Mutational analysis of a minibinder against ribonuclease VapC

The target is the bacterial ribonuclease VapC, with the sequence: MILLDTNVLSALMRDTPDPAVVEWLDNQPAESIWTTSVTVFEIRIGIELLTPSRRRKRLDEIFSQLLDEDLDGRVQSFDLTAALAAGTIAATQQRIGRAVEIRDVQIAGIAASRHATLATRNTRHFDESGVDLVNPWD

The starting binder has the sequence: GREDEEREDRRETIRLLLWLAFRTFRKARREVRRRGDDLDREEIEELLDAAYRALRELAEVRDEVDEDDEDNYEYVVGELRDLVRALEAR

This is the structural model for those sequences.
């Protein structure tokens, strides 16, 4: 199980999808590729904050196509086991004096509770979370 | 004015067509790489039909592609054409 974080999924939504991400993604087993409800939430906020326009409608359609066709509806929820794992990760980050970004911690909690690998460009945001990481741009 | 709004709406429509055509290419390329020689004649013909349809749709809008989108247009068409050549060679 590989979880795509927001920066990876967003790179696929660009007018020209990022070639490094496309190449990496298309070489993974399709059924292993998921995202999280937290990433869905983040992308939805970004689209909703755009002024109503043809561009907003296009991005909404692209996002729907990625969820339905690329991911086949594979979305992992921020459930009880993820929340417990996220709380442990957040507390650990605070004890070592790191700033806690709540959505990063929630995504890490989902990954940890599913024993999943997290695909992200910003691997340093998840350092010391105990989560297996992959950077599709590497 | 109204002509500027229609031009911008058309630009966004064409950008969506480009993104969807590229997704058609990605889907077919993934299948070719995953299946290799296990693709049968019927499956190859289905991939070709999808690629030809995408190329035909893009050809219909070629003259309306905005200057800022020309590089992406040529990239997507080029990838689809290369895929078609690879499939036809089988």
């Amino acid at each position: 199980m590989i979880l795509l974080d927001t920066n990876v999924l967003s790179a696929l939504m660009r007018d020209t999808p990022d070639p490094a991400v496309v190449e990496w993604l298309d070489n993974q087993p399709a059924e292993s590729i998921w995202t999280t409800s937290v990433t869905v939430f983040e992308i939805r906020i970004g689209i909703e904050l755009l002024t109503p326009s043809r561009r907003r409608k296009r991005l909404d359609e692209i996002f729907s196509q990625l969820l339905d066709e690329d991911l086949d509806g594979r979305v992992q929820s921020f459930d009880l086991t993820a929340a417990l794992a996220a709380g442990t990760i957040a507390a650990t980050q605070q004890r070592i004096g790191r700033a806690v970004e709540i959505r990063d911690v929630q995504i890490a909690g989902i990954a940890a509770s599913r024993h999943a690998t997290l695909a992200t460009r910003n691997t340093r945001h998840f350092d010391e979370s105990g989560v297996d990481l992959v950077n599709p741009w590497d | 004015g109204r002509e500027d709004e229609e031009r911008e709406d058309r630009r966004e429509t064409i950008r969506l067509l480009l993104w969807l055509a590229f997704r058609t290419f990605r889907k077919a390329r993934r299948e070719v790489r995953r299946r290799g020689d296990d693709l049968d004649r019927e499956e190859i013909e289905e991939l070709l039909d999808a690629a030809y349809r995408a190329l035909r749709e893009l050809a219909e809008v070629r003259d309306e592609v905005d200057e800022d989108d020309e590089d992406n247009y040529e990239y997507v068409v080029g990838e689809l054409r290369d895929l078609v050549r690879a499939l036809e060679a089988r």

All structures and effects on binding reported here come from computation, and none has been measured experimentally.

In this model, the binder mutation R15->W appears to leave the design far worse at binding the target than the starting sequence. R15, in the binder's first helix, lies against target D15 and R58 and forms a salt bridge with the aspartate. Tryptophan removes the charge and adds a rigid, bulky ring, either of which could be responsible. The variant cannot be placed reliably on the target, so its contacts are unknown, and it is discarded.

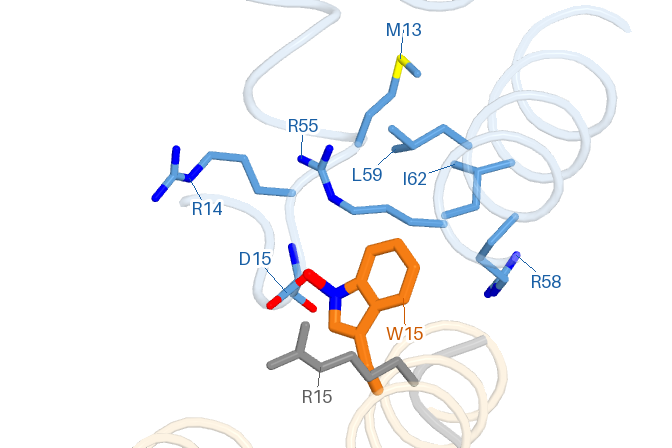
Binder mutation R15->W, with the old side chain in gray, the new one in orange and target residues, including D15 and R58, in blue. Throughout, dashed lines are the polar contacts of just the one model drawn; the description keeps to bonds found in a majority of the models.

R26->H is predicted to be strongly unfavorable for binding and is not retained. Further along the first helix, binder R26 rests on target V22 and forms salt bridges with target D26 and D70. No dependable arrangement of the complex emerges with histidine, but this shorter, mostly neutral side chain is probably a poor partner for the aspartates.

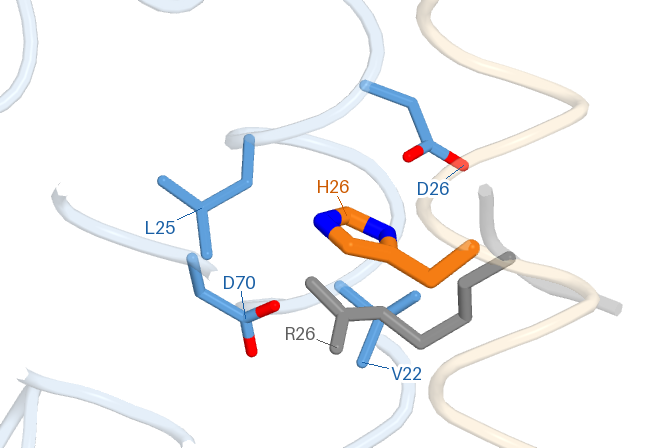
Binder mutation R26->H, shown with target V22, L25, D26 and D70.

With F22->V, predicted binding deteriorates sharply relative to the starting design, which remains the best so far. Binder F22, in the middle of the first helix, covers the nonpolar side chains of target P17 and V22. Valine is also hydrophobic but may be too small to span this patch, although the modelled complex is too uncertain to show its contacts.

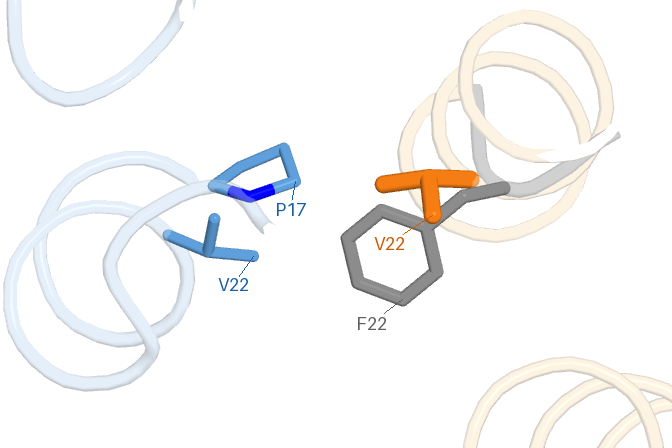
Binder mutation F22->V, shown with target P17 and V22.

The R34->F variant is predicted to bind better and becomes the best design so far. Binder R34, late in the first helix, has no persistent contact with the target, whereas phenylalanine lies against target N27, Q28 and P29, where a helix gives way to a loop. The ring probably helps by extending the interface over surface that the flexible, charged arginine leaves uncovered.

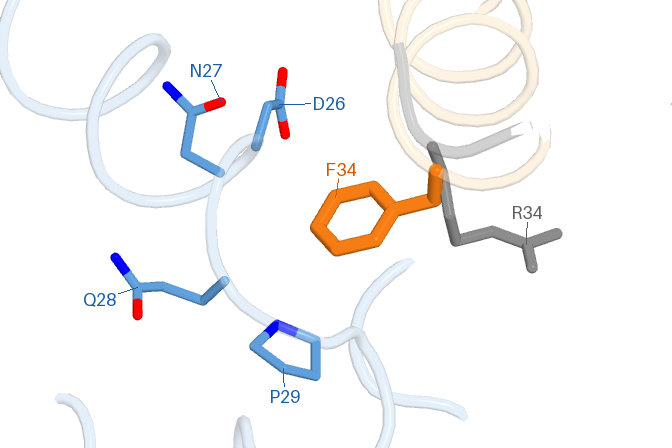
Binder mutation R34->F, shown with target D26, N27, Q28 and P29.

In the model, F22->H appears to make the F34-containing design much worse at binding, and it is rejected. Histidine still touches target P17 and V22, but neighboring contacts shift. Binder R26 loses its packing and salt bridge with target D26, and binder R33 loses a hydrogen bond to target N27. New contacts of binder R23 with target D70 and binder R33 with target D26 do not compensate. A smaller, more polar ring seems insufficient for this nonpolar patch.

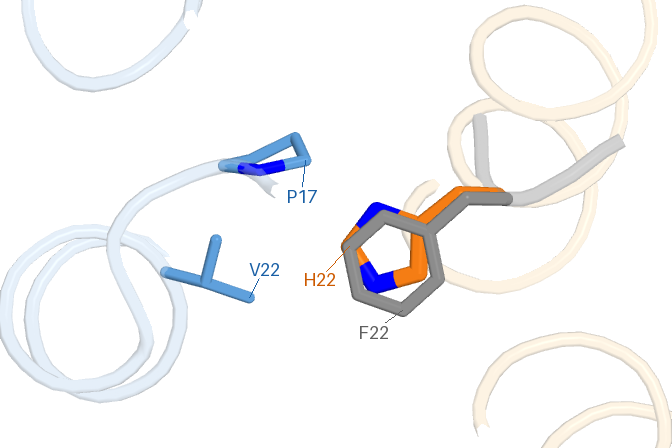
Binder mutation F22->H, shown with target P17 and V22.

W19->Y is computed to be unfavorable for binding, so tryptophan stays. From the first helix, binder W19 donates a hydrogen bond to the backbone of target L12 and sits among target P17, I62, Q65 and L66. Tyrosine keeps only the contact with I62, and binder N72, in the third helix, loses its hydrogen bond to target T16. The indole likely combines a broad surface with a well-placed donor in a way that tyrosine cannot reproduce.

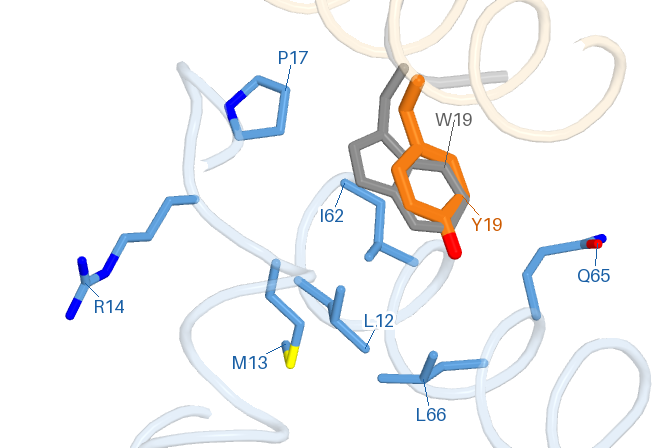
Binder mutation W19->Y, shown with target residues including L12, P17, I62, Q65 and L66.

With T13->D, predicted binding improves over the best design so far, and the mutation is carried forward alongside F34. Binder T13, early in the first helix, only grazes target R54. Aspartate sits against that arginine and forms a salt bridge with it. The gain plausibly reflects charge complementarity with a basic stretch of target helix that also carries R55 and R58.

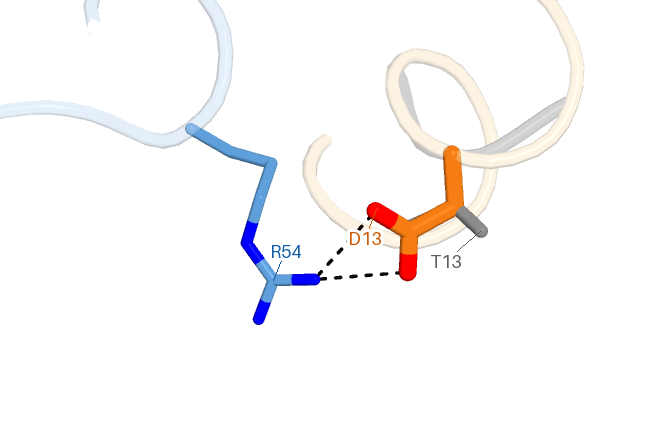
Binder mutation T13->D, shown with target R54.

The D9->L variant is expected to bind less well and is dropped. In the best design so far, binder D9 lies one helical turn from D13 and also forms a salt bridge with target R54. Leucine still touches the arginine but cannot pair with its charge, which suggests that contact alone is not enough here.

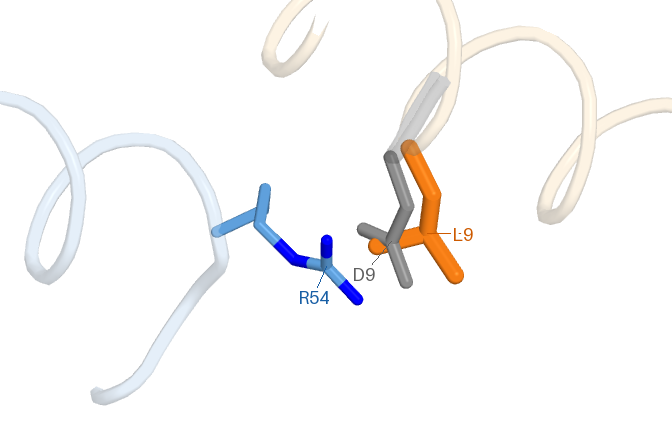
Binder mutation D9->L, shown with target R54.

As modelled, F34->M appears to weaken binding and is not adopted. Methionine maintains the contacts with target Q28 and P29 but not with N27, and binder R26 loses its salt bridge to target D26. A flexible hydrophobic chain apparently covers this surface less effectively than a flat aromatic ring.

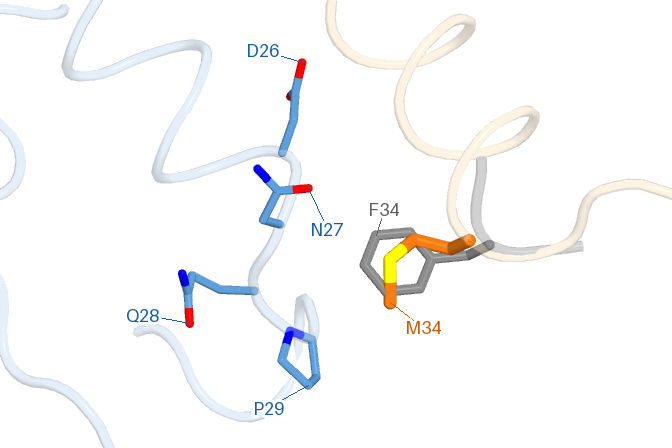
Binder mutation F34->M, shown with target D26, N27, Q28 and P29.

E12->Q is predicted to be roughly neutral for binding, and glutamate is retained. Binder E12, in the first helix, lies along target R54 and R55 and forms a salt bridge with target R58. Glutamine, of nearly the same shape, preserves the packing and makes a hydrogen bond to R58 instead. Reach and polarity may therefore matter more than charge at this position.

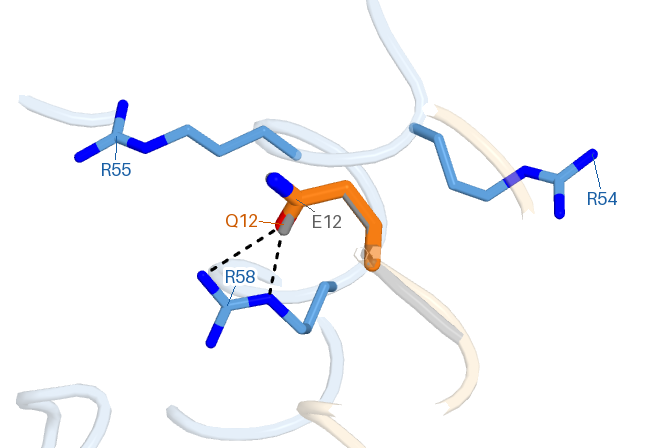
Binder mutation E12->Q, shown with target R54, R55 and R58.

With R15->H, computed binding declines relative to the best design so far, and the variant is set aside. Histidine remains against target D15 and R58 but forms no salt bridge with the aspartate, while binder L20 loses contact with target Q65. The missing positive charge is a likely cause, consistent with the result for tryptophan at this position.

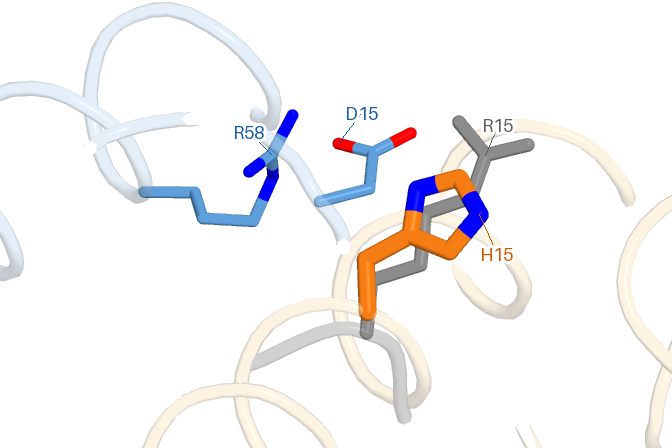
Binder mutation R15->H, shown with target D15 and R58.

The E60->A variant shows no clear gain or loss in predicted binding and is not carried forward. Position 60 lies in the binder's second helix, and neither glutamate nor alanine makes lasting contact with the target, which probably explains the tolerance.

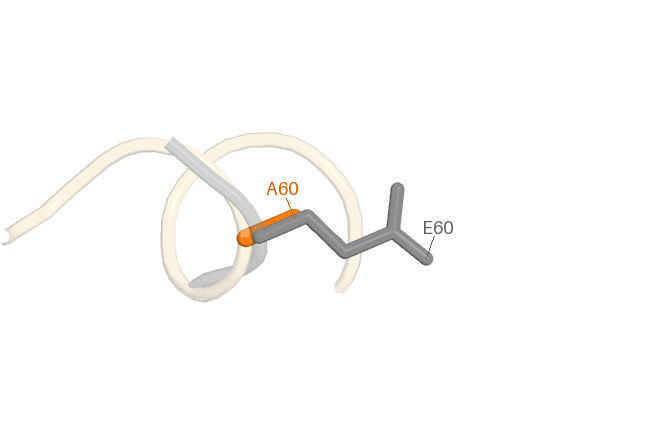
Binder mutation E60->A, with no target residue near enough to be drawn.

In this model, R30->K appears to leave binding about the same, so arginine remains. Binder R30, in the first helix, touches target D26 and A30 and donates hydrogen bonds to the backbone of target L25, D26 and Q28. Lysine keeps the packing but bonds only to Q28. A long, positive side chain near the end of this target helix seems sufficient, and the additional hydrogen bonds of arginine bring no evident advantage.

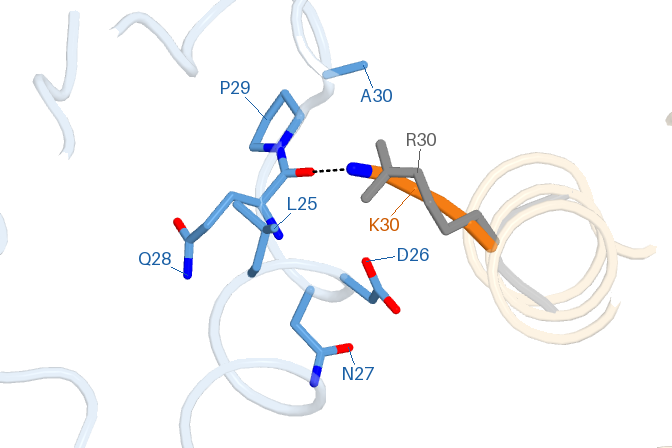
Binder mutation R30->K, shown with target residues L25 through A30.

F22->G is predicted to be highly unfavorable for binding and is discarded. Lacking a side chain, glycine gives up the contacts with target P17 and V22. Binder R26 also loses its salt bridges to target D26 and D70, and binder R23 shifts from target E69 to D70. Glycine may destabilize the helix as well, but the simplest reading of the valine, histidine and glycine variants together is that this position needs a large nonpolar side chain.

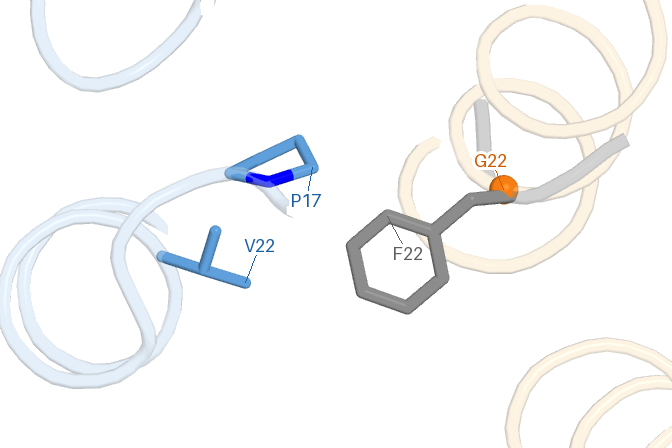
Binder mutation F22->G, shown with target P17 and V22.

With R15->K, predicted binding improves, and the mutation joins D13 and F34 in the best design so far. Like arginine, lysine touches target D15 and R58, forming a salt bridge with the former while lying close to the positive charge of the latter. The only new feature is that binder D69 approaches target D15, a pairing of like charges that would not be expected to help. Preserving the salt bridge may explain why lysine is tolerated, but the contacts do not explain why it surpasses arginine.

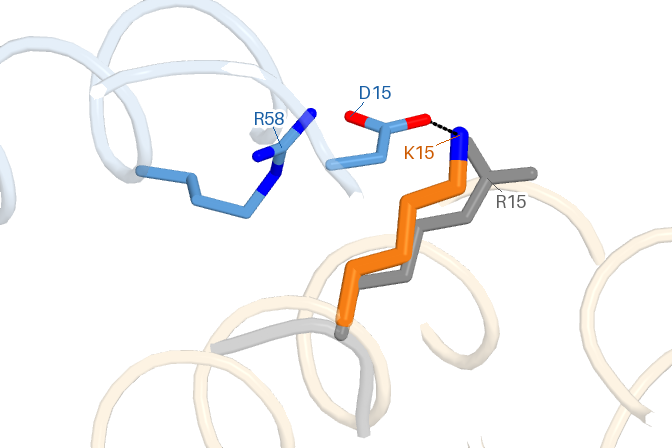
Binder mutation R15->K, shown with target D15 and R58.

The F34->T variant is predicted to bind worse than the K15-containing design and is dropped. Threonine does not sustain the contacts with target N27, Q28 and P29. Nearby, binder R29 loses its salt bridge to target E23, binder R30 its hydrogen bond to the backbone of target D26, and binder R33 its hydrogen bond to target N27. The large ring may thus help hold this end of the helix where its polar neighbors can engage the target.

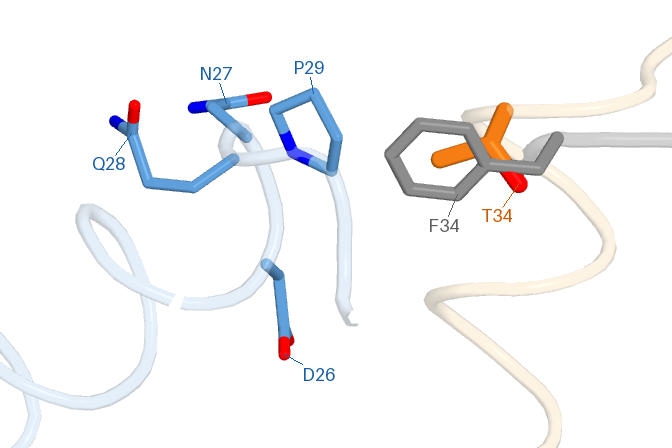
Binder mutation F34->T, shown with target D26, N27, Q28 and P29.

In the model, R26->M appears to reduce binding, and arginine is kept. Methionine still rests on target V22 but cannot form salt bridges with target D26 and D70. Binder R29 also loses its salt bridge to target E23, and binder R30 its hydrogen bond to the backbone of target D26. Binder R23 gains contact with target D70, binder R33 and F34 gain contact with target D26, and binder D69 moves away from target D15, but these changes do not offset the losses. As with histidine, the result suggests a need for positive charge at this position.

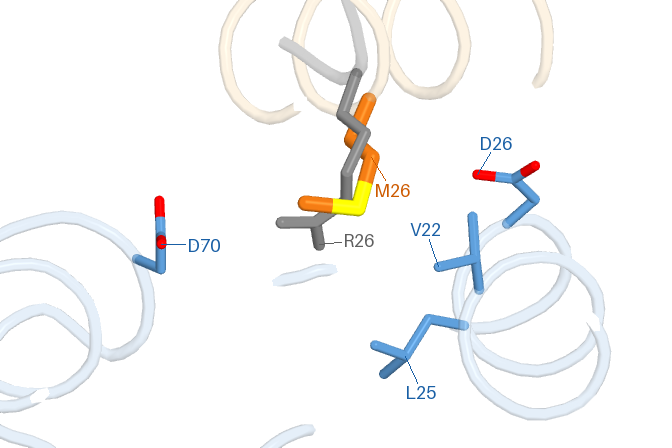
Binder mutation R26->M, shown with target V22, L25, D26 and D70.

The best design overall carries T13->D/R15->K/R34->F. It is predicted to bind far better than the starting design, and its interface is modelled with confidence. Its sequence is: GREDEEREDRREDIKLLLWLAFRTFRKARREVRFRGDDLDREEIEELLDAAYRALRELAEVRDEVDEDDEDNYEYVVGELRDLVRALEAR

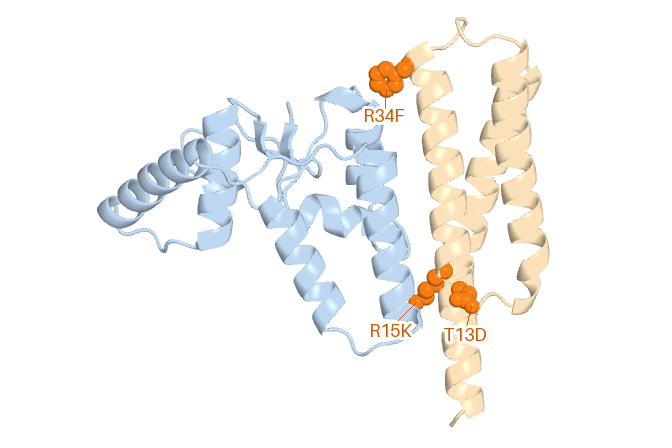
The final complex, with the target in pale blue, the binder in pale orange and the side chains that differ from the starting design as orange spheres.

Taken together, the predictions favor a binder that presents one long helix to VapC, with large aromatic side chains as anchors. Binder W19 bonds to the backbone of target L12 and fills the site around target I62 and L66, binder F22 covers target P17 and V22, and binder F34 extends the interface to target N27, Q28 and P29. Around these anchors, the favored charges complement those of the target: aspartates at binder positions 9 and 13 face target R54, a positive residue at 15, preferably lysine, faces target D15, and arginine at 26 faces target D26 and D70. Binder position 12 accepts glutamate or glutamine, position 30 accepts arginine or lysine, and position 60, outside the interface, tolerates alanine. The predictions argue against smaller or more polar replacements for the aromatic anchors, especially at position 22, and against uncharged residues at positions 9, 15 and 26, even when they still touch the target.